# Fitting a nanobody to an HTH cro/C1-type domain

How can a binder cover an oily patch that is ringed by charges of both signs? Burying hydrophobic side chains is generally favorable, but a charge that loses its water needs a partner in return. This is the problem posed by the site studied here, on an HTH cro/C1-type domain-containing protein from Alphaproteobacteria. All structures and binding outcomes below are computed predictions, not measurements.

Target sequence: MNQMRHIRTAILCISQKAMAEIVGRDQATISRWESGELDPSRREMERIRCHAMARGKPWDDAWFFDPPPAMADRKVVAA

Starting nanobody: EVQLVESGGGLVQPGGSLRLSCAASGFTLDDYIIAWFRQAPGKEREGVSGILTGIGAAYYADSVKGRFTISSDNAKNTVYLQMNSLRPEDTAVYYCARLDPGLLRARRASAYDYWGKGTLVTVSS

Predicted structure:
Amino acid sequence: MNQMRHIRTAILCISQKAMAEIVGRDQATISRWESGELDPSRREMERIRCHAMARGKPWDDAWFFDPPPAMADRKVVAA
Amino acid sequence: EVQLVESGGGLVQPGGSLRLSCAASGFTLDDYIIAWFRQAPGKEREGVSGILTGIGAAYYADSVKGRFTISSDNAKNTVYLQMNSLRPEDTAVYYCARLDPGLLRARRASAYDYWGKGTLVTVSS
């Protein structure tokens, strides 16, 4: 799965419905982001960033541009 | 006509700083990714940093994080790369390039449709 699903599920820990509410879209739009069919608009990316930062989460804009890291590589580094 | 013109390259000692400029013409920076790539002799062109100019969302290659900062001045239609703590391995021709947004394509040079001619940075004592 792509970076948008990673942001939603692993970083923000929210449902597709909750993400849709944050950005002012519907759940079908979020599904299209996560399939790679559609990129979020710049305003939608701003809303995601602002939501994360308002909750005090560390945020890195680079996550919009990166595929999610492999779980095995992270576990190896931690060991 | 879309044009990107790099400037600011030169010879600098290790530990030194340079600021590269990418002046854009023929389009506004609003909705594009502008990225810096570099190519050292005998190596493949590699991504250095990029920015989605409308919101300032930026990314960096791991080798330059903490040393390089990308920014845009949309009023001047220009993107900058501030390069600090330069090392000999940063020696390369630096290119700026433009991409219609494709977020997961942004780090790949093959995705970019317009390129500048490049500016040489040499880091040597």

Numbering runs sequentially along each chain, without an antibody scheme. In the starting model, binder Ile33, Leu52, Ala57, Tyr59, Leu103 and Ala106 gather around target Met45 and Phe65. Binder Asp31 forms a salt bridge with target Arg42, and binder Arg107 forms one with target Asp66.

Every mutation is in the binder and is made on the working design, the best so far.

## Design 1: Ile55Met and Leu103Ala

Q: Do Ile55Met and Leu103Ala undermine what the starting nanobody does well?

A: No, they are predicted to build on it, and both enter the working design. In CDR2, Met55 keeps isoleucine's contacts with target Arg42 and Glu46 and its backbone hydrogen bond to Arg49, while also lying against Met45 and Arg49. In CDR3, Ala103 retains target Met45 and Phe65 but gives up Asp39, Pro40 and Phe64. Binder Leu104 now reaches target Met4 and Asp39. A flexible chain at 55 and less bulk at 103 may seat the loops better, though their effects cannot be separated.

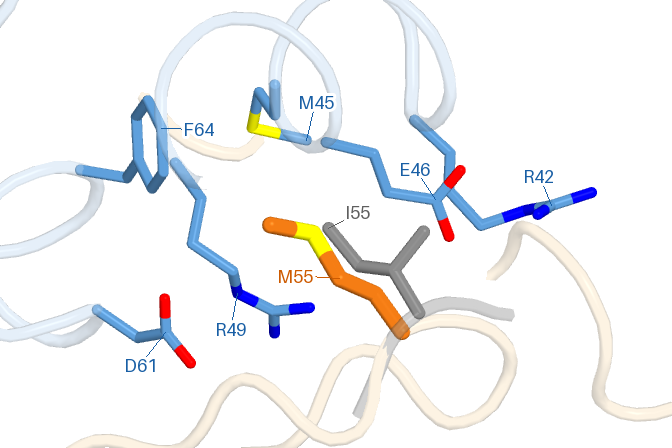
Ile55Met beside target Arg42, Met45, Glu46 and Arg49, with the old side chain gray, the new one orange and target residues blue. Here and below, any dashes link polar atoms that lie close in one sampled model; the discussion ignores those that don't recur across predictions.

## Design 2: Ala103Lys

Q: Is it true that Ala103Lys would leave binding unaffected?

A: No, predicted binding drops. Alanine sits against target Met45 and Phe65, whereas lysine leaves them and only grazes Asp39. Binder Leu104 also loses target Gln3 and Met4. A long, charged side chain probably suits this hydrophobic spot poorly, so Ala103 stays.

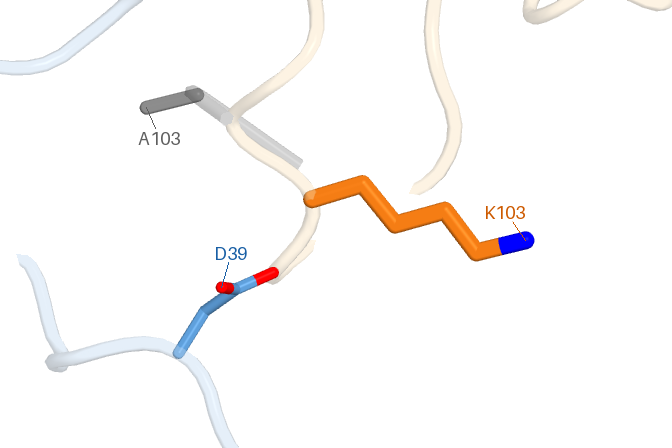
Ala103Lys near target Asp39, with the old binder laid onto the new pose.

## Design 3: Asp30Thr

Q: Suppose only mutations that improve binding are worth keeping. Does Asp30Thr qualify?

A: It qualifies: predicted binding rises, and Thr30 is carried forward. Both old and new residues at this CDR1 position merely brush target Arg42. Binder Ile33 regains a contact with target Phe65 lost in Design 1, but the contacts at position 30 itself do not explain the gain.

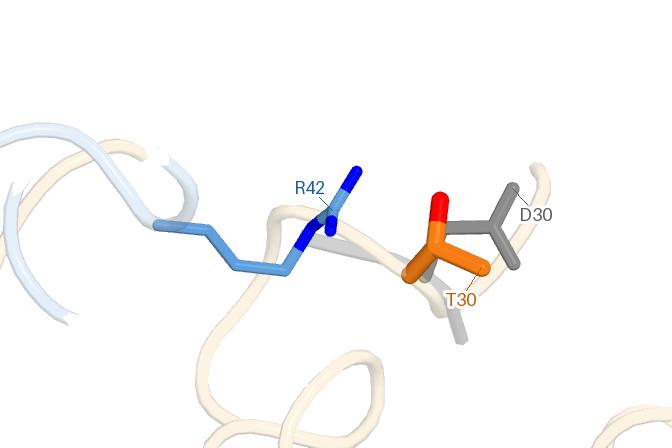
Asp30Thr near target Arg42.

## Design 4: Ile33Tyr and Pro101Lys

Q: Would a variant with Ile33Tyr and Pro101Lys be preferred over the working design?

A: No, the working design is predicted to bind far better. In CDR1, Tyr33 meets target Phe65 as isoleucine does. In CDR3, Lys101 is as marginal to target Asp39 as proline. Binder Leu104 loses its backbone hydrogen bond to target Asp39, which suggests a disturbed loop, but either mutation could be responsible.

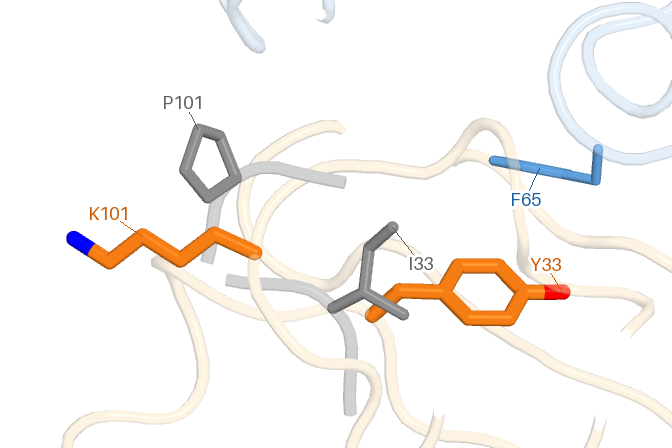
Ile33Tyr and Pro101Lys, with target Phe65.

## Design 5: Gly54Ser

Q: Does Gly54Ser undermine the working design's hold on the target?

A: Yes, the modelled hold weakens. Glycine in CDR2 hardly reaches target Arg42 and Glu46, while serine hydrogen-bonds to Arg42. Binder Met55 picks up target Phe64, but binder Leu52 loses target Met45. The loop may depend on glycine's backbone freedom more than it benefits from a new bond.

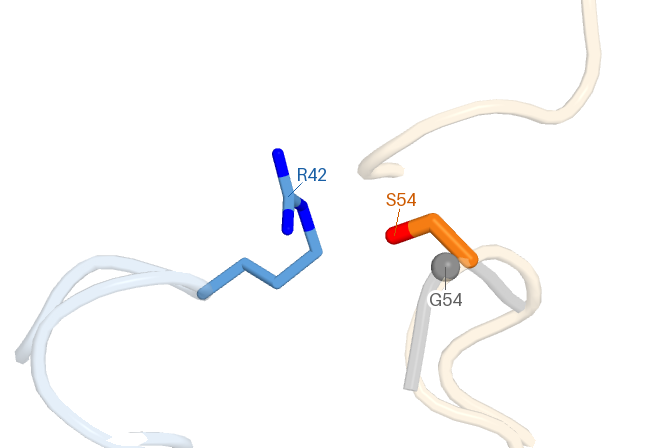
Gly54Ser beside target Arg42.

## Design 6: Leu52Ile and Ala57Phe

Q: Would Leu52Ile with Ala57Phe leave binding unchanged?

A: No, predicted binding falls sharply. In the working design's CDR2, Leu52 rests against target Arg42 and Met45, and Ala57 against Asp61 and Phe65. The variant has no reliable placement on the target. A large ring replacing a methyl group could cause crowding, but isoleucine's different branching may matter too.

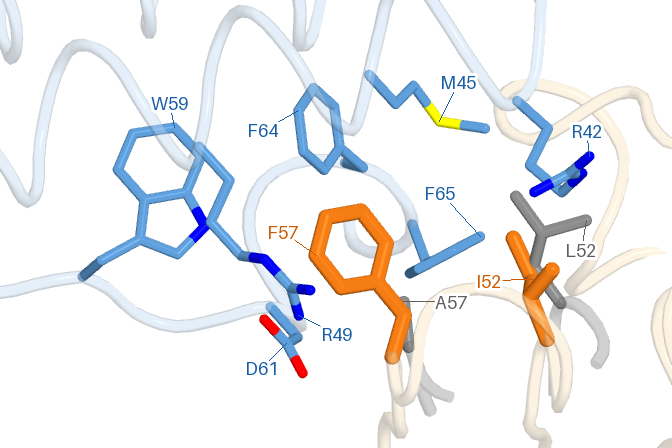
Ala57Phe and Leu52Ile among target Arg42, Met45, Asp61 and Phe65.

## Design 7: Leu52Phe

Q: If the budget covers only improvements, does Leu52Phe make the cut?

A: It does not, because predicted binding goes down. Phenylalanine reaches the same target residues as leucine, Arg42 and Met45. Binder Arg107 gains a hydrogen bond to the backbone of target Phe65, but binder Ile33 loses touch with that residue. The extra bulk seems to shift neighbors without finding new partners.

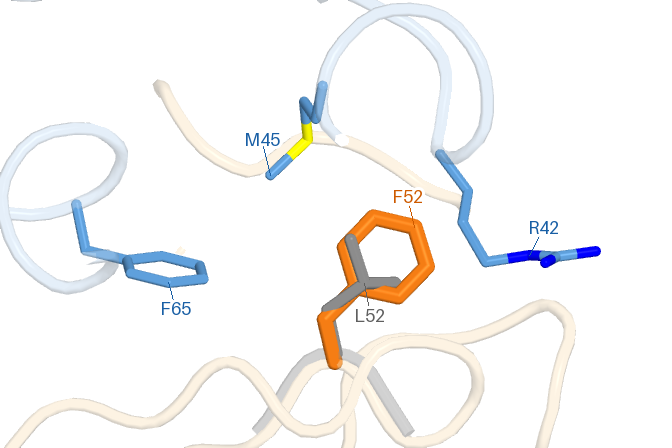
Leu52Phe with target Arg42, Met45 and Phe65.

## Design 8: Gly54Ser and Leu104Ile

Q: Is Gly54Ser with Leu104Ile a better choice for engaging the target?

A: No, it is predicted to be far worse, and no trustworthy complex emerges. Gly54 has little contact to lose, but Leu104 in CDR3 nestles among target Gln3, Met4, Asp39 and Pro40, with backbone hydrogen bonds to Gln3 and Asp39. Gly54Ser alone costs less, so isoleucine probably adds to the damage, perhaps by branching so close to that bonded backbone.

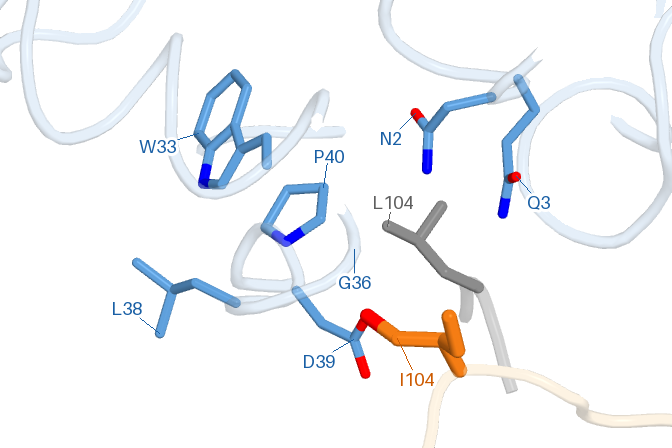
Leu104Ile among target Gln3, Leu38, Asp39 and Pro40.

## Design 9: Met55Phe and Pro101Arg

Q: Do Met55Phe and Pro101Arg undercut the working design?

A: No, the variant keeps pace in the prediction, though it is not adopted. Phe55 preserves methionine's contacts and adds target Asp61 and Phe64. Arg101, replacing a proline that skims target Asp39, touches Ser41 but approaches the like charge of target Arg25. Binder Ile33 and Leu52 also give up contacts, so gains and losses may cancel.

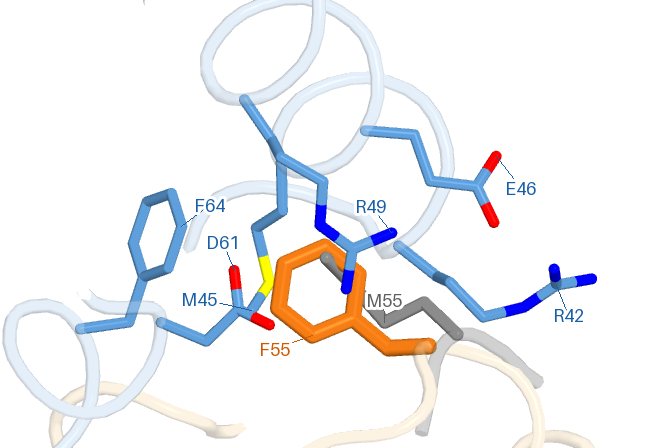
Met55Phe beside target Met45, Arg49, Asp61 and Phe64.

## Design 10: Pro101Leu

Q: Is it true that Pro101Leu makes no difference to binding?

A: No, predicted binding drops steeply. Proline scarcely contacts target Asp39, yet the leucine variant cannot be placed with confidence. Lost contacts do not account for this. Leucine may give up proline's restraint on CDR3 while offering nothing to the polar surface nearby.

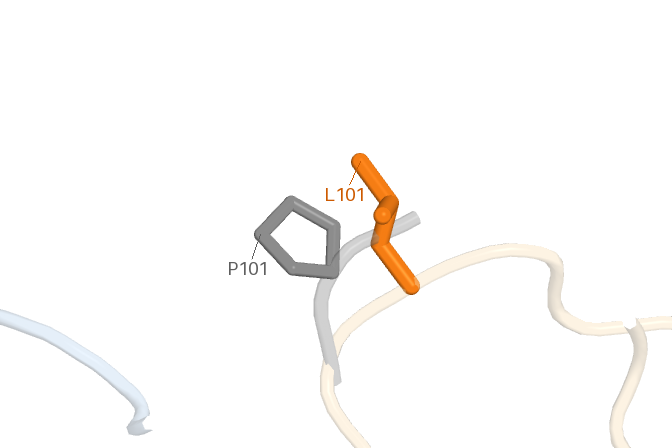
Pro101Leu, with no target residue close enough to be drawn.

## Design 11: Asp31Ser and Leu52Phe

Q: With room only for stronger binders, does Asp31Ser with Leu52Phe qualify?

A: No, computed binding declines. Asp31 in CDR1 forms a salt bridge with target Arg42, while serine makes no lasting contact. Phe52 again meets target Arg42 and Met45, and binder Ile33 again loses target Phe65. Since Leu52Phe is unfavorable alone, the cost of the missing salt bridge is uncertain.

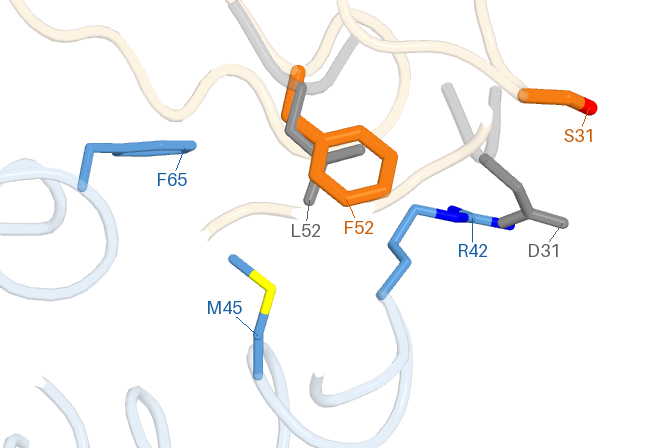
Leu52Phe and Asp31Ser, with target Arg42, Met45 and Phe65.

## Design 12: Ala58His and Arg107His

Q: Would Ala58His with Arg107His be preferred over the working design?

A: Yes, it is predicted to bind better, and both are kept. In CDR3, His107 replaces arginine's salt bridge to target Asp66 with hydrogen bonds to Asp66 and the backbone of Phe65. In CDR2, His58 stays peripheral like alanine, just skirting target Asp61, Ala62 and Phe65. A compact polar ring at 107 may fit this edge well, but neither mutation is tested alone.

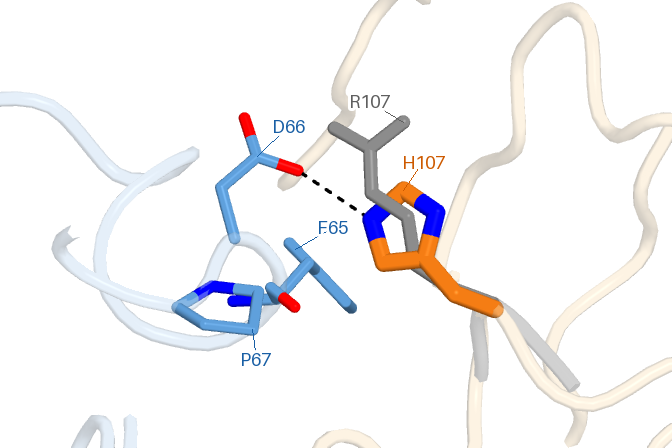
Arg107His beside target Phe65, Asp66 and Pro67.

## Design 13: Arg105Lys

Q: Does Arg105Lys undermine what the working design does well?

A: No, predicted binding holds about level. Both residues form a salt bridge from CDR3 to target Asp39, suggesting that positive charge matters more here than exact shape. With no clear gain, Arg105 remains.

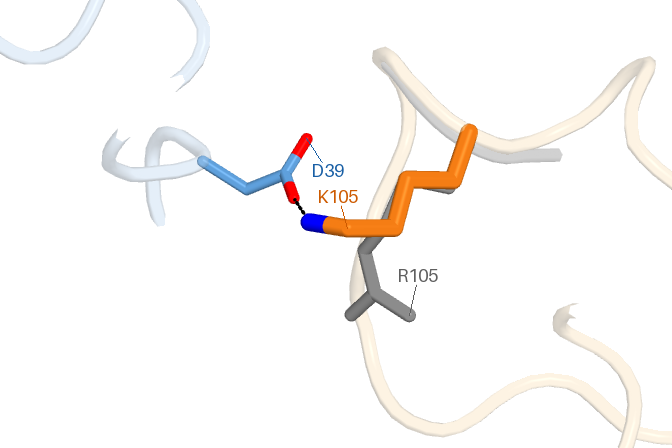
Arg105Lys beside target Asp39.

## Design 14: Ala57Lys

Q: Would binding be unaffected by Ala57Lys?

A: No, it is predicted to fall greatly. Alanine tucks against target Asp61 and Phe65, and with lysine the model finds no dependable arrangement. Although Asp61 offers an opposite charge, the space is probably too tight, which would also fit the variant carrying Ala57Phe.

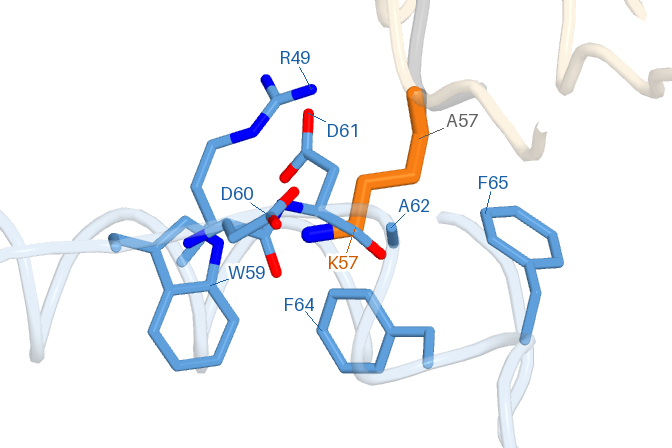
Ala57Lys laid onto the earlier pose, near target Arg49, Asp61, Phe64 and Phe65.

## Design 15: His107Asn

Q: If only gains count, does His107Asn earn a place?

A: It does not, as expected binding decreases. Histidine hydrogen-bonds to target Asp66 and the Phe65 backbone, whereas asparagine keeps no stable contact. It is also polar, but may be too short to span a gap that histidine and arginine both bridge.

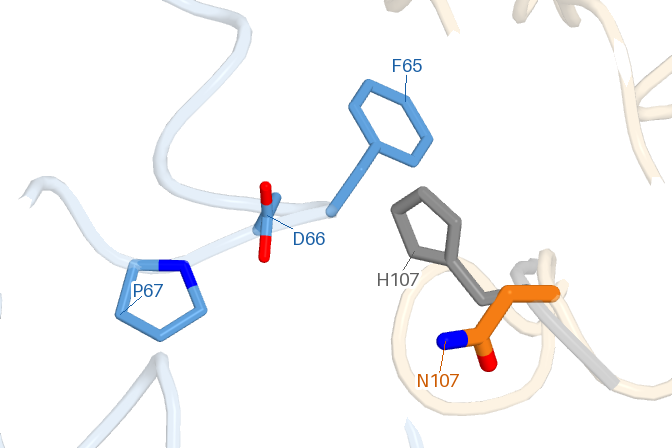
His107Asn near target Phe65, Asp66 and Pro67.

## Design 16: Tyr59Leu

Q: Would Tyr59Leu engage the target better than the working design?

A: No, the working design is far stronger in the prediction. Tyr59 in CDR2 lies against target Ala62 and Phe65, and the leucine variant has no convincing docked structure. Hydrophobicity alone seems insufficient, and the broad aromatic ring may be what this position needs.

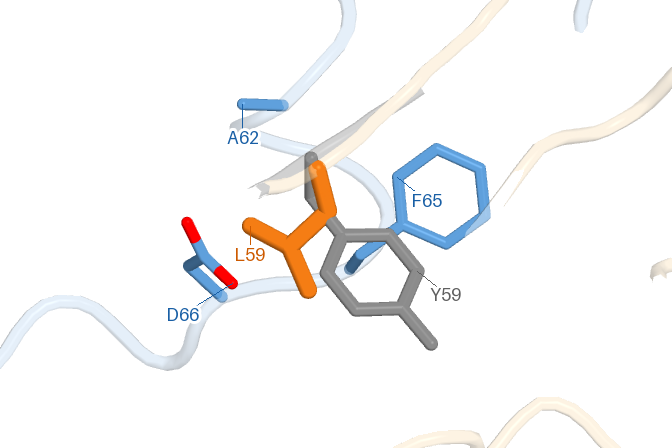
Tyr59Leu laid onto the earlier pose, near target Ala62, Phe65 and Asp66.

## Design 17: Pro101Arg

Q: Does Pro101Arg on its own undermine the working design?

A: No, it is predicted to build on it, and Arg101 is adopted. Where proline only grazes target Asp39, arginine lies along Asp39, Pro40 and Ser41, although binder His107 loses its bond to the target Phe65 backbone. Arginine's reach and flat polar tip may provide a fit that leucine and lysine do not. Design 9 includes the same mutation without a gain, but has different residues at 55, 58 and 107.

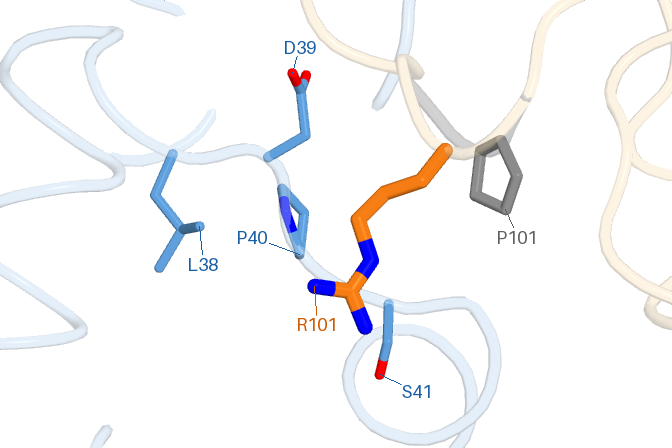
Pro101Arg beside target Leu38, Asp39, Pro40 and Ser41.

## Design 18: Ala103Ser

Q: Is it true that Ala103Ser leaves binding unaffected?

A: Yes, predicted binding is essentially unchanged, and Ala103 is retained. Serine keeps alanine's contacts with target Met45 and Phe65, and binder Ala106 now touches Phe65 too. A small, uncharged residue appears sufficient here.

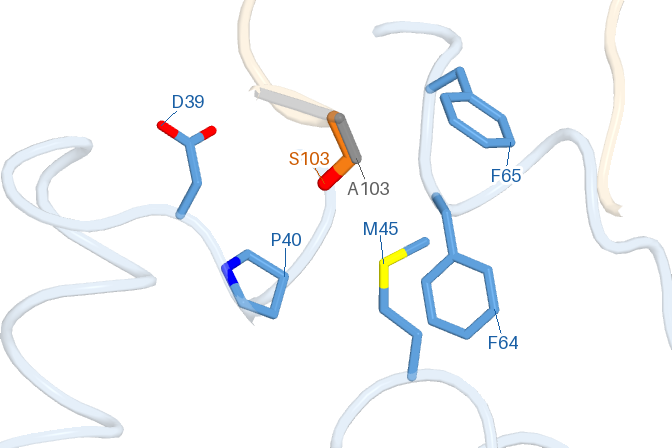
Ala103Ser among target Asp39, Pro40, Met45, Phe64 and Phe65.

## Design 19: Met55Lys

Q: On a budget reserved for improvements, does Met55Lys qualify?

A: No, predicted binding is much weaker, with no credible bound structure. Methionine stretches across target Arg42, Met45, Glu46 and Arg49. Lysine has similar length, but would bring a positive charge near the arginines and hydrophobic Met45, probably outweighing any attraction to Glu46.

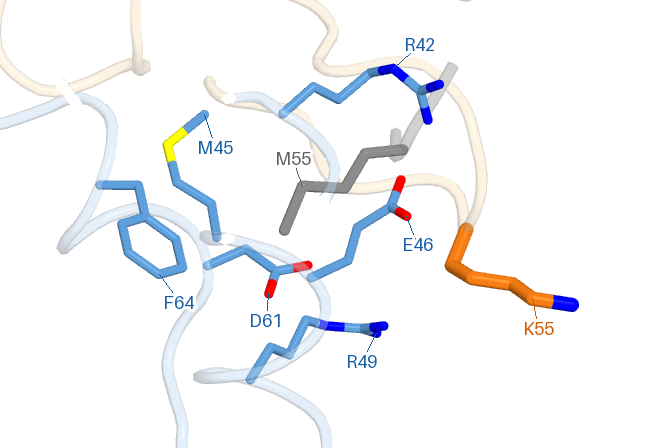
Met55Lys among target Arg42, Met45, Glu46 and Arg49.

## What this target wants

Design 17 is the best overall, with a confidently modelled interface and predicted binding far better than at the start. It carries Asp30Thr, Ile55Met, Ala58His, Pro101Arg, Leu103Ala and Arg107His.

Final nanobody: EVQLVESGGGLVQPGGSLRLSCAASGFTLTDYIIAWFRQAPGKEREGVSGILTGMGAHYYADSVKGRFTISSDNAKNTVYLQMNSLRPEDTAVYYCARLDRGALRAHRASAYDYWGKGTLVTVSS

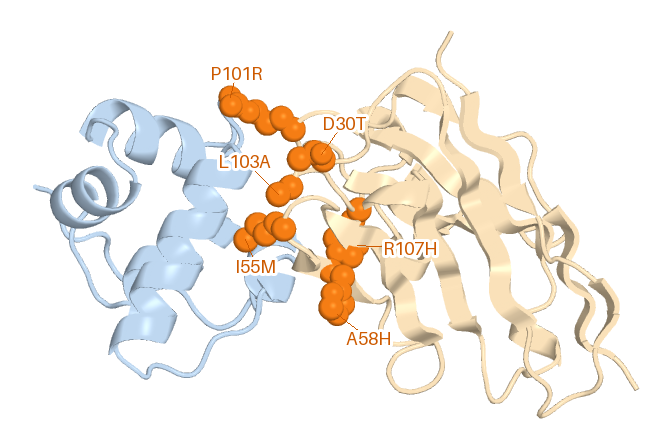
The whole final complex, with the target pale blue, the binder pale orange and side chains that differ from the start as orange spheres.

The predictions favor a snug, uncharged cover over target Met45 and Phe65. The binder supplies it with aliphatic Ile33 and Leu52, flexible hydrophobic Met55, aromatic Tyr59, and small residues at 57 and 103. Binder Gly54 appears to help shape CDR2, while Leu104 anchors CDR3 against target Gln3, Met4, Asp39 and Pro40.

At the rim, the models favor polar partners with enough reach. Binder Asp31 pairs with target Arg42, arginine or lysine at binder 105 pairs with target Asp39, and binder His107 bonds to target Asp66. Binder Arg101 covers the target loop from Asp39 to Ser41.

The predictions argue against lysine at binder positions 55, 57 and 103, extra bulk at 52 and 57, serine at 54, leucine at 59 or 101, asparagine at 107, and probably isoleucine at 104. A new hydrogen bond or a nearby opposite charge is not expected to help if it disturbs the fit over the hydrophobic center.